A nanobody against chromosomal protein MC1c, mutation by mutation

The starting design was a nanobody that had no reliably predicted way of sitting on its target, chromosomal protein MC1c from Methanocella.

Target sequence, possibly one domain of the protein: MVSTSNDTESRDKKNFGLINENGEEVGTYSGAQPRDAALKAANRGVTNIILREKGTKKLHYFKGKRELVPAPANAPEWIKKAAARNQGKIFKANVEKAGTANLEYSELERNPKSLFKVPATKK

Starting nanobody: QWQLVESGGGLVQAGGSLRLSCTASGFPLSFMDAGWYRQTAGNEREWVAFIGLGGTTKYADSVKGRFTISRDNAKNTVYLQMNSLKPEDTAVYYCAARLPGVRRYSWGQGTPVTVSS

This is the structural model for those sequences.
């Protein structure tokens, strides 16, 4: 009961490593919540977003989407200028939470940089 | 935890076709590397096909051009389309999948395929 506001509304940012399709960590994104980091990844065009919450065993999975939409009427001036170059449209990122997982291995290494690799194939 | 269930196996004549399905429950399969393996009596499990997280496909030489692995994320299912089947393709076929960050593969129960001459 005691963690309702502090866990979700903390001003402290967490760091998340983006895991690519080869299981390699290829960037760090910050955010108060995993969704904040996922939006940054989606804004870069990532559609299958896998984030490792640094300092924990937690993995966060989001579906990302980047769409071309009309610029909002109340958009800041820099957005309106960008939209003018693109027929009044801007890219907007969205994410949908797909789930979470914990590492199944007891190997609590400080920096498991290659937690996941494409599996070796047998002939 | 998630589970994999294969279906679509059966008896088919040489030259025929079958489509195997592997449906996941409990987690979206679109986040997983997936593959098909097969096993005949007295032999080790043999890799057949792979579909990666990014959509890359790979095939064993013995099935190239005849088998196609695909994914339907809306149905949470991976398929193996098997065409031009040969008696040598007779085996129990297993689906396998791996969630990134989890090194262990999860396996289905297997679906038997028999190709008669």
């Amino acid at each position: 009961m005691v963690s309702t506001s502090n866990d979700t509304e903390s001003r402290d940012k967490k760091n998340f490593g983006l895991i690519n399709e080869n299981g390699e960590e290829v960037g760090t994104y910050s955010g108060a919540q995993p969704r904040d980091a996922a939006l940054k990844a989606a804004n870069r065009g990532v559609t299958n977003i896998i984030l490792r919450e640094k300092g924990t065993k937690k993995l966060h999975y989001f579906k990302g989407k980047r769409e071309l939409v009309p610029a909002p009427a109340n958009a800041p001036e820099w957005i309106k200028k960008a939209a003018a170059r693109n027929q009044g449209k801007i890219f907007k990122a969205n994410v949908e939470k797909a789930g979470t997982a914990n590492l199944e291995y007891s190997e609590l290494e400080r920096n498991p940089k290659s937690l996941f690799k494409v599996p070796a194939t047998k002939k | 935890q998630w589970q994999l269930v294969e279906s679509g196996g059966g008896l088919v004549q040489a030259g025929g076709s079958l489509r195997l399905s592997c449906t996941a429950s409990g987690f979206p399969l679109s986040f997983m590397d997936a593959g098909w393996y097969r096993q005949t009596a007295g032999n080790e499990r043999e890799w057949v096909a792979f579909i990666g997280l990014g959509g890359t496909t790979k095939y064993a030489d013995s099935v190239k051009g005849r088998f196609t692995i695909s994914r339907d994320n809306a149905k949470n299912t991976v398929y193996l389309q098997m065409n031009s089947l040969k008696p040598e393709d007779t085996a129990v076929y297993y689906c396998a999948a791996r969630l990134p960050g989890v090194r262990r593969y999860s396996w289905g129960q297997g679906t038997p395929v028999t190709v008669s001459s």

All structures and binding effects here were computed, not measured, and may be mistaken. Residues are numbered sequentially along each chain, not by an antibody scheme, and belong to the binder unless identified as the target's. CDR1, CDR2 and CDR3 are the nanobody's variable loops. Each design was made from, and compared with, the best one so far, called the incumbent.

The design carrying Asp33Leu, in CDR1, was predicted to far outperform the starting nanobody. A credible pose emerged, with Leu33 against target Phe116 and Lys117. Replacing a carboxylate with a hydrocarbon plausibly suited the aromatic ring and the lysine's long aliphatic stem. This design became the incumbent.

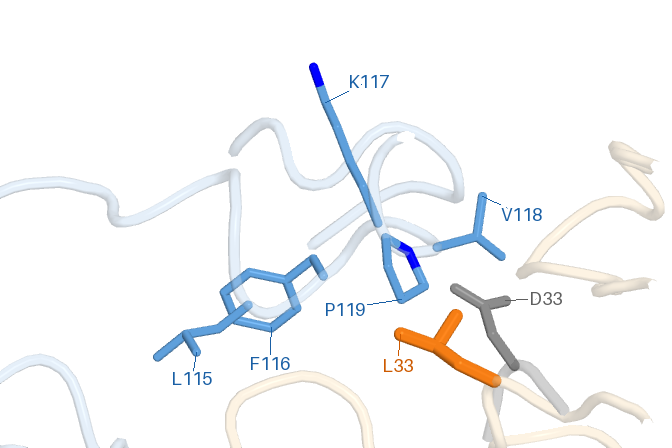
Asp33Leu beside target residues Leu115 to Pro119, with the old side chain gray, the new one orange and the target's residues blue. Each close-up shows one of several predicted models, with close polar atoms joined by dashes; a bond that most other predictions lack is treated as absent in the text.

Tyr59Asp in CDR2 and Arg98Thr in CDR3 together seemed to hurt predicted binding badly. Position 59 had no lasting contact in either form. Arg98 had hydrogen-bonded to the backbone of target Leu115 and Lys117, whereas the shorter threonine held nothing, and the pose moved. Losing arginine was the likelier cause, though the pair left that unproven.

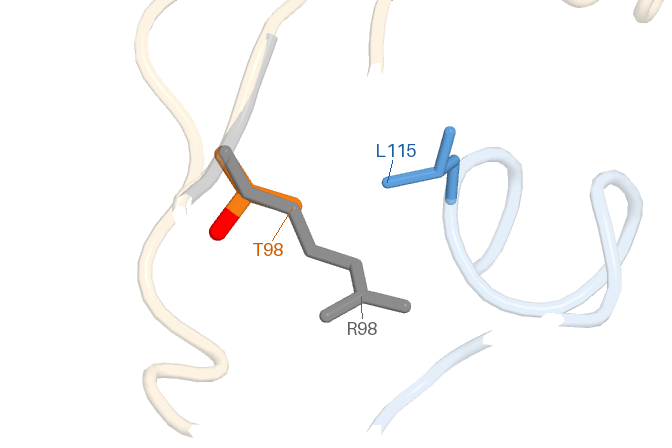
Arg98Thr near target Leu115, with the old binder laid onto the new pose.

For Ser30Ile with Leu33Ala, both in CDR1, the computed effect on binding was unfavorable. Ser30's hydrogen bonds to target Asn48 gave way to simple packing, and Ala33 lost leucine's hold on target Phe116 and Lys117. Either loss could have mattered, and the incumbent stayed.

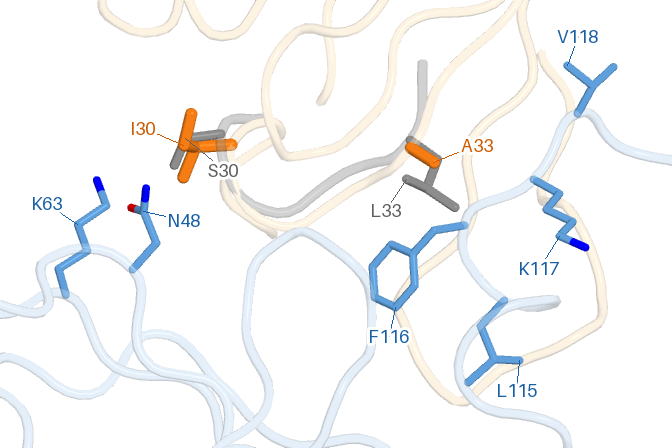
Ser30Ile and Leu33Ala with target Asn48, Lys63, Phe116 and Lys117.

The design with Pro100Asn and Arg103Ile, both in CDR3, was predicted to bind better. Asn100 kept proline's contact with target Ile50 and its backbone hydrogen bond to target Tyr61, left target Phe116, and added a hydrogen bond to the backbone of target Asn20. Position 103 kept its backbone bond to target Glu104 and now leaned on that residue instead of target Leu115. The pose shifted, bringing bonds from Ser30 to target Lys63 and from Arg104's backbone to target Glu104. Neither mutation could be credited alone, and both were carried forward.

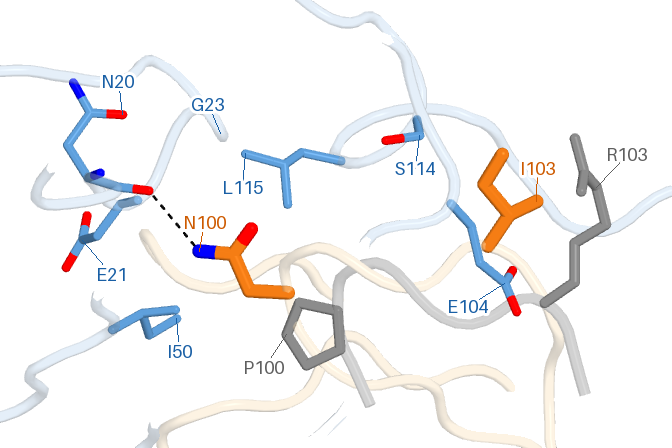
Pro100Asn and Arg103Ile with target Asn20, Ile50, Glu104 and Leu115.

With Phe31Leu in CDR1, affinity was expected to fall sharply. Phe31 had nestled among target Asn48, Ile49, Ile50, Tyr61 and Lys63, all strand residues, and with leucine the binder could no longer be placed reliably. Hydrophobicity alone was apparently insufficient where a broad, flat ring had covered the strands.

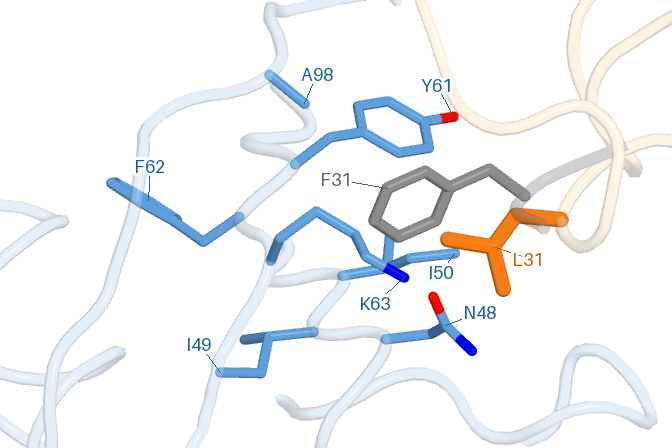
Phe31Leu laid onto the earlier design's pose, among target Asn48, Ile50, Tyr61 and Lys63.

Carrying Arg98Leu in CDR3, the binder fell far short of the incumbent in predicted binding. Arg98 had bonded to the backbone of target Ser114 and rested against target Leu115, and no dependable pose survived its replacement. Like threonine earlier, leucine lacks arginine's long reach to backbone carbonyls, which probably explains the loss.

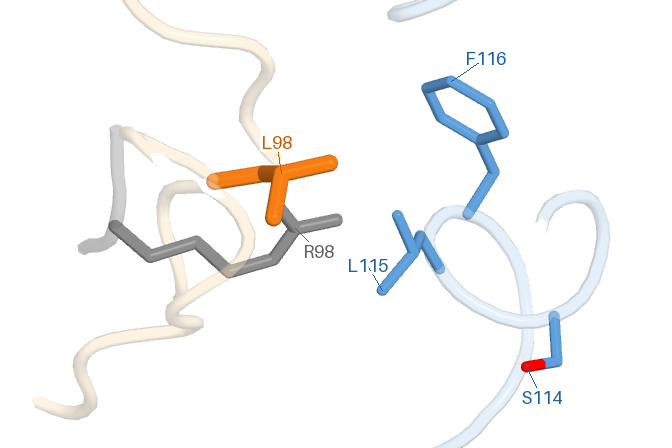
Arg98Leu with target Ser114, Leu115 and Phe116.

The Val102Leu mutation in CDR3 appeared to help modelled binding. Valine had touched only target Glu104, but leucine reached target Leu59, Ala101, Leu103 and Glu107, its extra carbon presumably filling a largely hydrophobic patch. Gly101's backbone gained a bond to target Arg110, and Ile103's backbone switched from target Glu104 to Glu107. In CDR1, Phe31 replaced Phe27 against target Ala98, and Pro28 left target Lys63. This design became the incumbent.

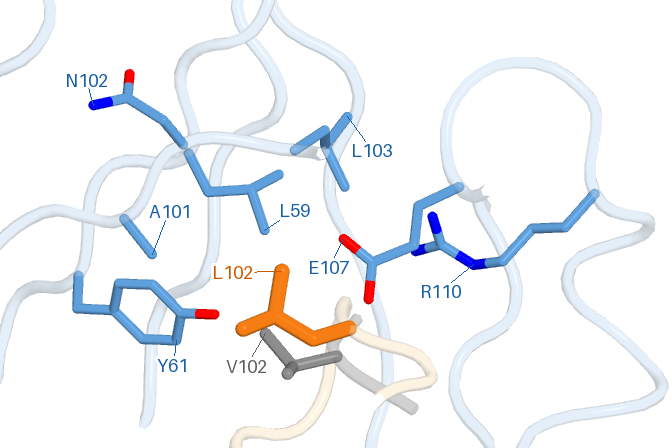
Val102Leu with target Leu59, Ala101, Leu103 and Glu107.

The computed effect of Ile103Arg, which restored the original CDR3 residue, was essentially nil. Ile103 had lain against target Glu107 and Leu115, with a backbone bond to the former, while arginine only grazed target Asn111. Tyr37's contact with target Pro119 and Gly101's bond to target Arg110 also went. The contacts did not explain why this cost so little. The incumbent kept isoleucine.

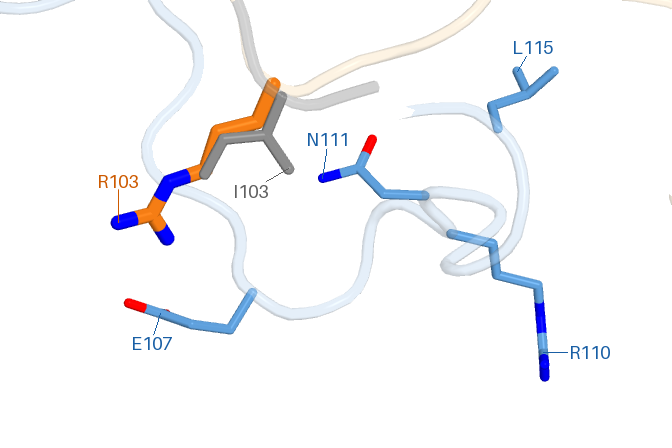
Ile103Arg with target Glu107, Arg110, Asn111 and Leu115.

The design combining Gly54Phe in CDR2 with Asn100Ile in CDR3 was predicted to bind worse. Phe54 pressed on target Glu21, which glycine had only brushed. Ile100 retained the contacts with target Ile50 and Tyr61, but its nonpolar side chain could not bond to target Asn20. Despite some gains elsewhere, Arg98 and Gly101 lost hydrogen bonds and Leu102 left target Leu59. The blame could not be divided between the mutations.

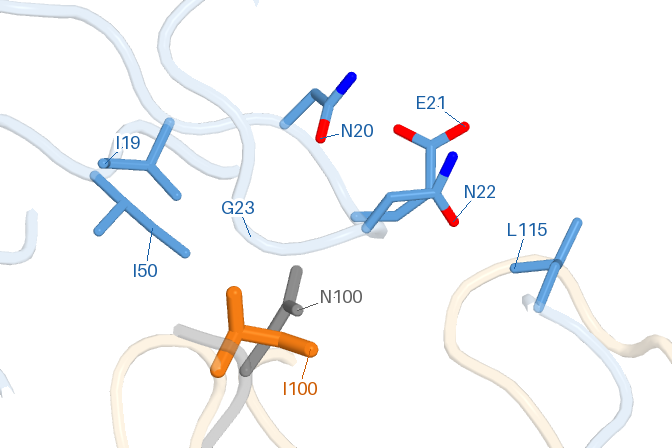
Asn100Ile with target Asn20, Glu21 and Ile50.

Given Ser30Leu in CDR1 and Leu99Met in CDR3, predicted affinity dropped steeply. Ser30 had hydrogen-bonded to target Lys63 and Leu99 had sat against target Tyr61, but the new design had no trustworthy pose. The missing hydroxyl, the more flexible methionine or both may have been responsible.

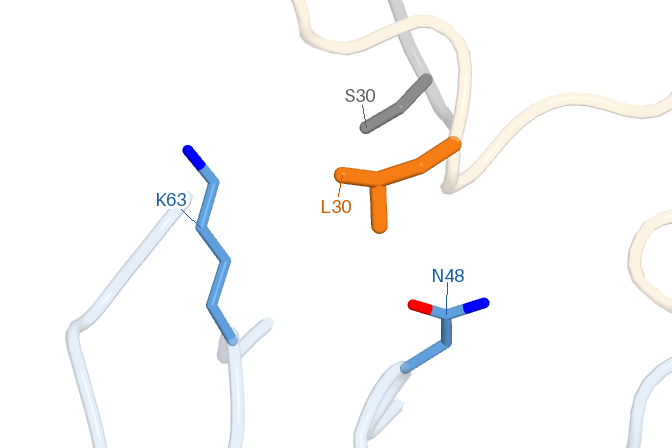
Ser30Leu with target Asn48 and Lys63.

A binder carrying Phe27Tyr in CDR1 and Arg104His in CDR3 was predicted to underperform the incumbent by a wide margin. Tyr27 stayed against target Tyr61 and Gly99 and added a bond to the backbone of target Thr100. Arg104 had formed salt bridges with target Glu104 and Glu107 and bonded to the backbone of target Asn102. Histidine, shorter and mostly uncharged, made no persistent contact, and Leu102 and Ile103 also lost interactions with target Glu107. Lost charge pairing was a plausible cause, but was not isolated.

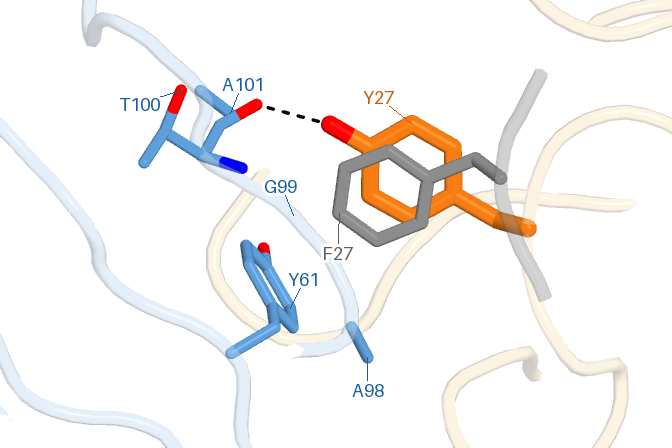
Phe27Tyr with target Tyr61, Gly99 and Thr100.

Gly52Val in CDR2 seemed to do next to nothing for predicted binding. Valine met target Leu115 and Phe116 where glycine had made no regular contact. However, Arg98 lost its grip on target Leu115 and Gly101 its bond to target Arg110, so gains and losses may have cancelled. The mutation was not kept.

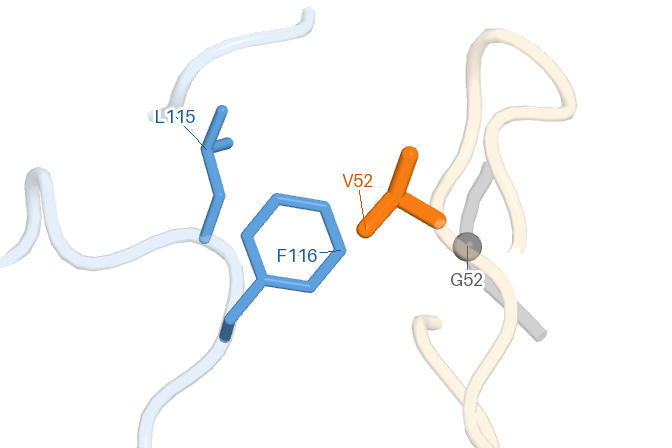
Gly52Val with target Leu115 and Phe116.

For Leu99Ala with Ile103Arg, both in CDR3, the modelled effect on binding was unfavorable. Alanine scarcely reached target Tyr61, which leucine had rested on. Arg103 preserved isoleucine's contacts but brought its positive charge close to target Arg110, and the pose shifted, costing Tyr37, Arg98 and Gly101 contacts. Since Ile103Arg alone had been neutral, suspicion fell on the shortened residue 99 or on the combination.

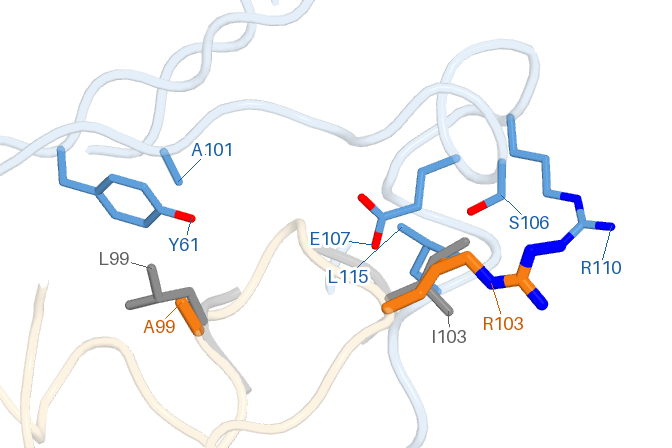
Ile103Arg and Leu99Ala with target Tyr61, Glu107, Arg110 and Leu115.

The design with Leu102His and Tyr105Phe, both in CDR3, was predicted to bind far worse, and it had no convincing pose. Polar histidine replaced the leucine that had fitted against target Leu59, Ala101 and Leu103. Tyr105 had touched target Pro119 and bonded to the backbone of target Lys117, using a hydroxyl that phenylalanine lacks. Either change might have done the damage.

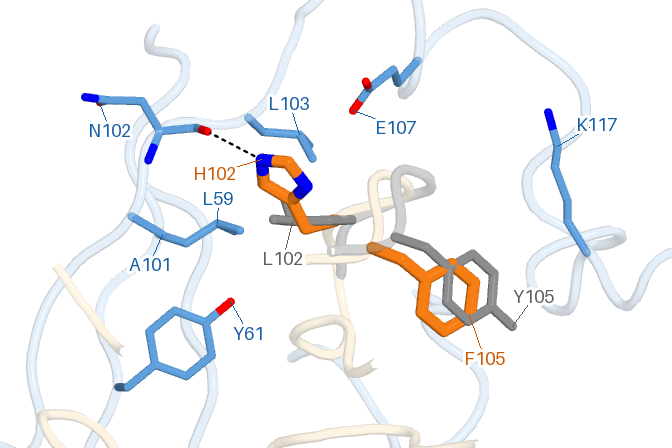
Leu102His and Tyr105Phe with target Leu59, Ala101, Leu103 and Lys117.

With Gly101Tyr in CDR3, affinity was expected to decrease greatly. Glycine's backbone bond to target Arg110 was replaced by contacts with target Ile19, Arg52, Leu59, Leu103, Pro112 and Leu115. Such extensive packing did not explain the decline. Perhaps the loop needed glycine's small size or its unusual backbone freedom.

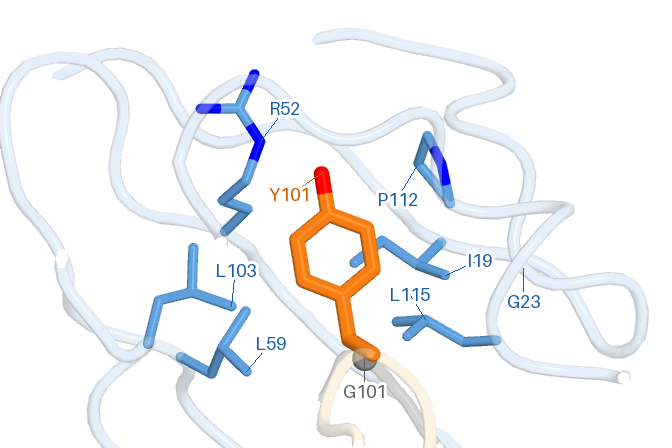
Gly101Tyr with target Ile19, Arg52, Leu59, Leu103, Pro112 and Leu115.

The binder carrying Gly101Arg in CDR3 trailed far behind the incumbent in predicted binding. Arg101 exchanged the bond to target Arg110 for bonds to the backbone of target Ser114 and Leu115. The pose moved, separating Tyr37 from target Pro119 and undoing Arg98's packing with target Leu115 and Asn100's bond to target Asn20. That two chemically different side chains both fared badly suggested little tolerance for bulk here.

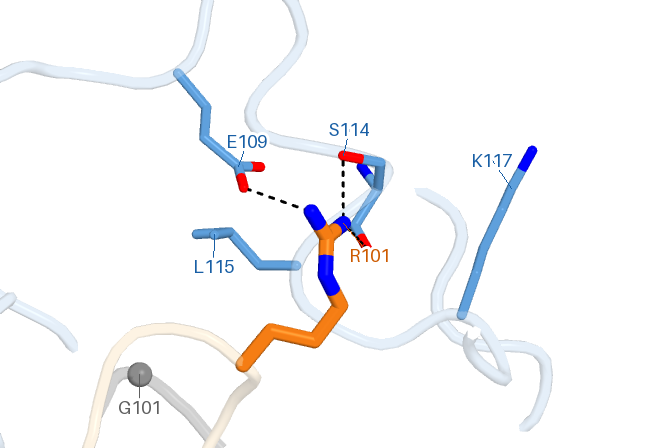
Gly101Arg near target Ser114 and Leu115, with the old binder laid onto the new pose.

Phe27Tyr in CDR1 together with Phe50Leu in CDR2 appeared to harm computed binding severely. Tyr27 again kept the ring's contacts and bonded to the backbone of target Thr100. Position 50 moved from target Val118 to Phe116, while Tyr37 picked up target Val118. These contacts offered no clear explanation. Both designs containing Tyr27 had done badly, but neither tested it alone.

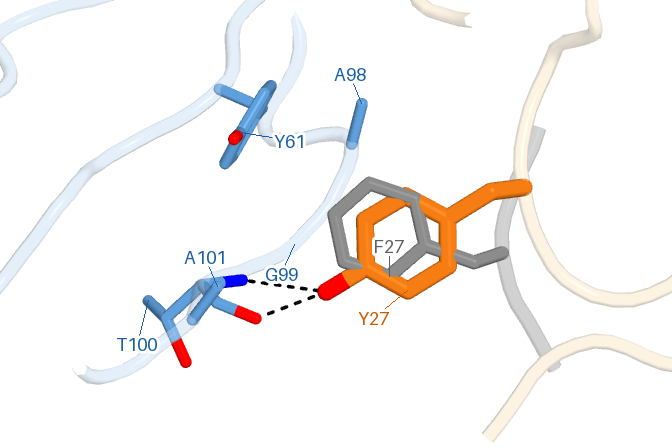
Phe27Tyr with target Tyr61, Ala98, Gly99 and Thr100.

The predicted effect of Asn100Val with Ile103Arg, both in CDR3, was strongly unfavorable. Valine kept the contacts with target Ile50 and Tyr61 but lost the bond to target Asn20. In a shifted pose, Arg103 traded target Glu107 and Leu115 for target Glu104 and Tyr105, and CDR2 gained backbone bonds to target Glu21 while Arg98 and Gly101 lost contacts. Given the neutral result for Ile103Arg alone and the decline in the Asn100Ile design, position 100 probably preferred polar asparagine to a branched hydrocarbon.

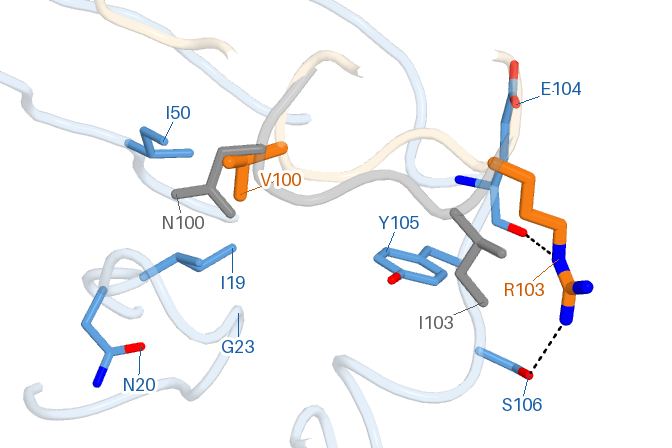
Asn100Val and Ile103Arg with target Asn20, Ile50, Glu104 and Tyr105.

The design with Thr56Tyr in CDR2 was predicted to bind about as well as the incumbent. Threonine had not engaged the target consistently, whereas tyrosine reached target Phe116. That aromatic contact apparently added little, and the mutation was not carried forward.

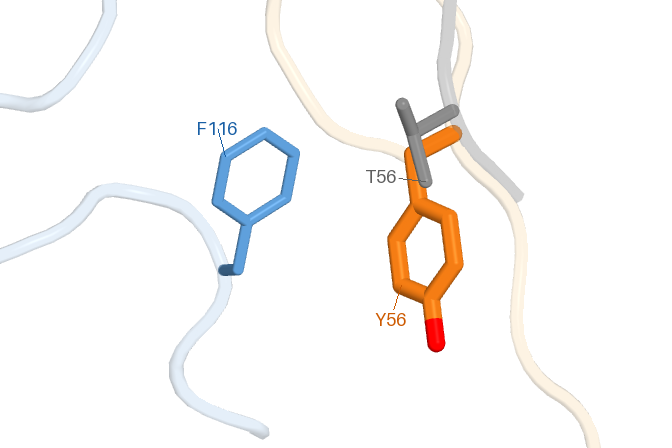
Thr56Tyr with target Phe116.

The best design overall therefore carried Asp33Leu, Pro100Asn, Val102Leu and Arg103Ile. It had a confidently modelled interface and was predicted to bind far better than the start.

Final nanobody: QWQLVESGGGLVQAGGSLRLSCTASGFPLSFMLAGWYRQTAGNEREWVAFIGLGGTTKYADSVKGRFTISRDNAKNTVYLQMNSLKPEDTAVYYCAARLNGLIRYSWGQGTPVTVSS

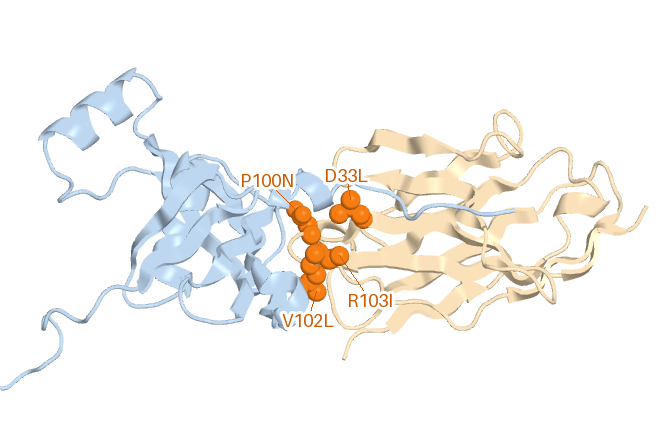
The whole final complex, with the target pale blue, the binder pale orange and the side chains that differ from the start as orange spheres.

The predictions favored a binder that covered the target's strands with well-fitted hydrophobic side chains. The clearest cases were an aromatic Phe31 over target Ile50 and Tyr61, and Leu102 against target Leu59, Ala101 and Leu103, with Phe27 and Leu99 also meeting target Tyr61. Tyr37, Trp47, Phe50 and Tyr105 lined the target's C-terminal loop. Leucine was much preferred to aspartate at position 33, although it was not among the final contacts.

Around this packing, the predictions favored polar groups with specific partners: Arg98 reaching the backbone of target Leu115, Asn100 that of target Asn20, and Arg104 pairing with target Glu104 and Glu107. The hydroxyls of Ser30 and Tyr105 bonded to target Lys63 and Lys117 respectively. Of these polar residues, only Arg98 was tested alone, so the others are less certain.

Positions 52, 56 and 103 tolerated the single mutations tried, without benefit. The predictions argued against adding bulk at Gly101, removing the ring at 31, or trading hydrogen-bonding side chains for hydrophobic ones at 30, 98 and 100. Extra contacts did not in themselves improve predicted binding, particularly when they displaced those CDR3 already made.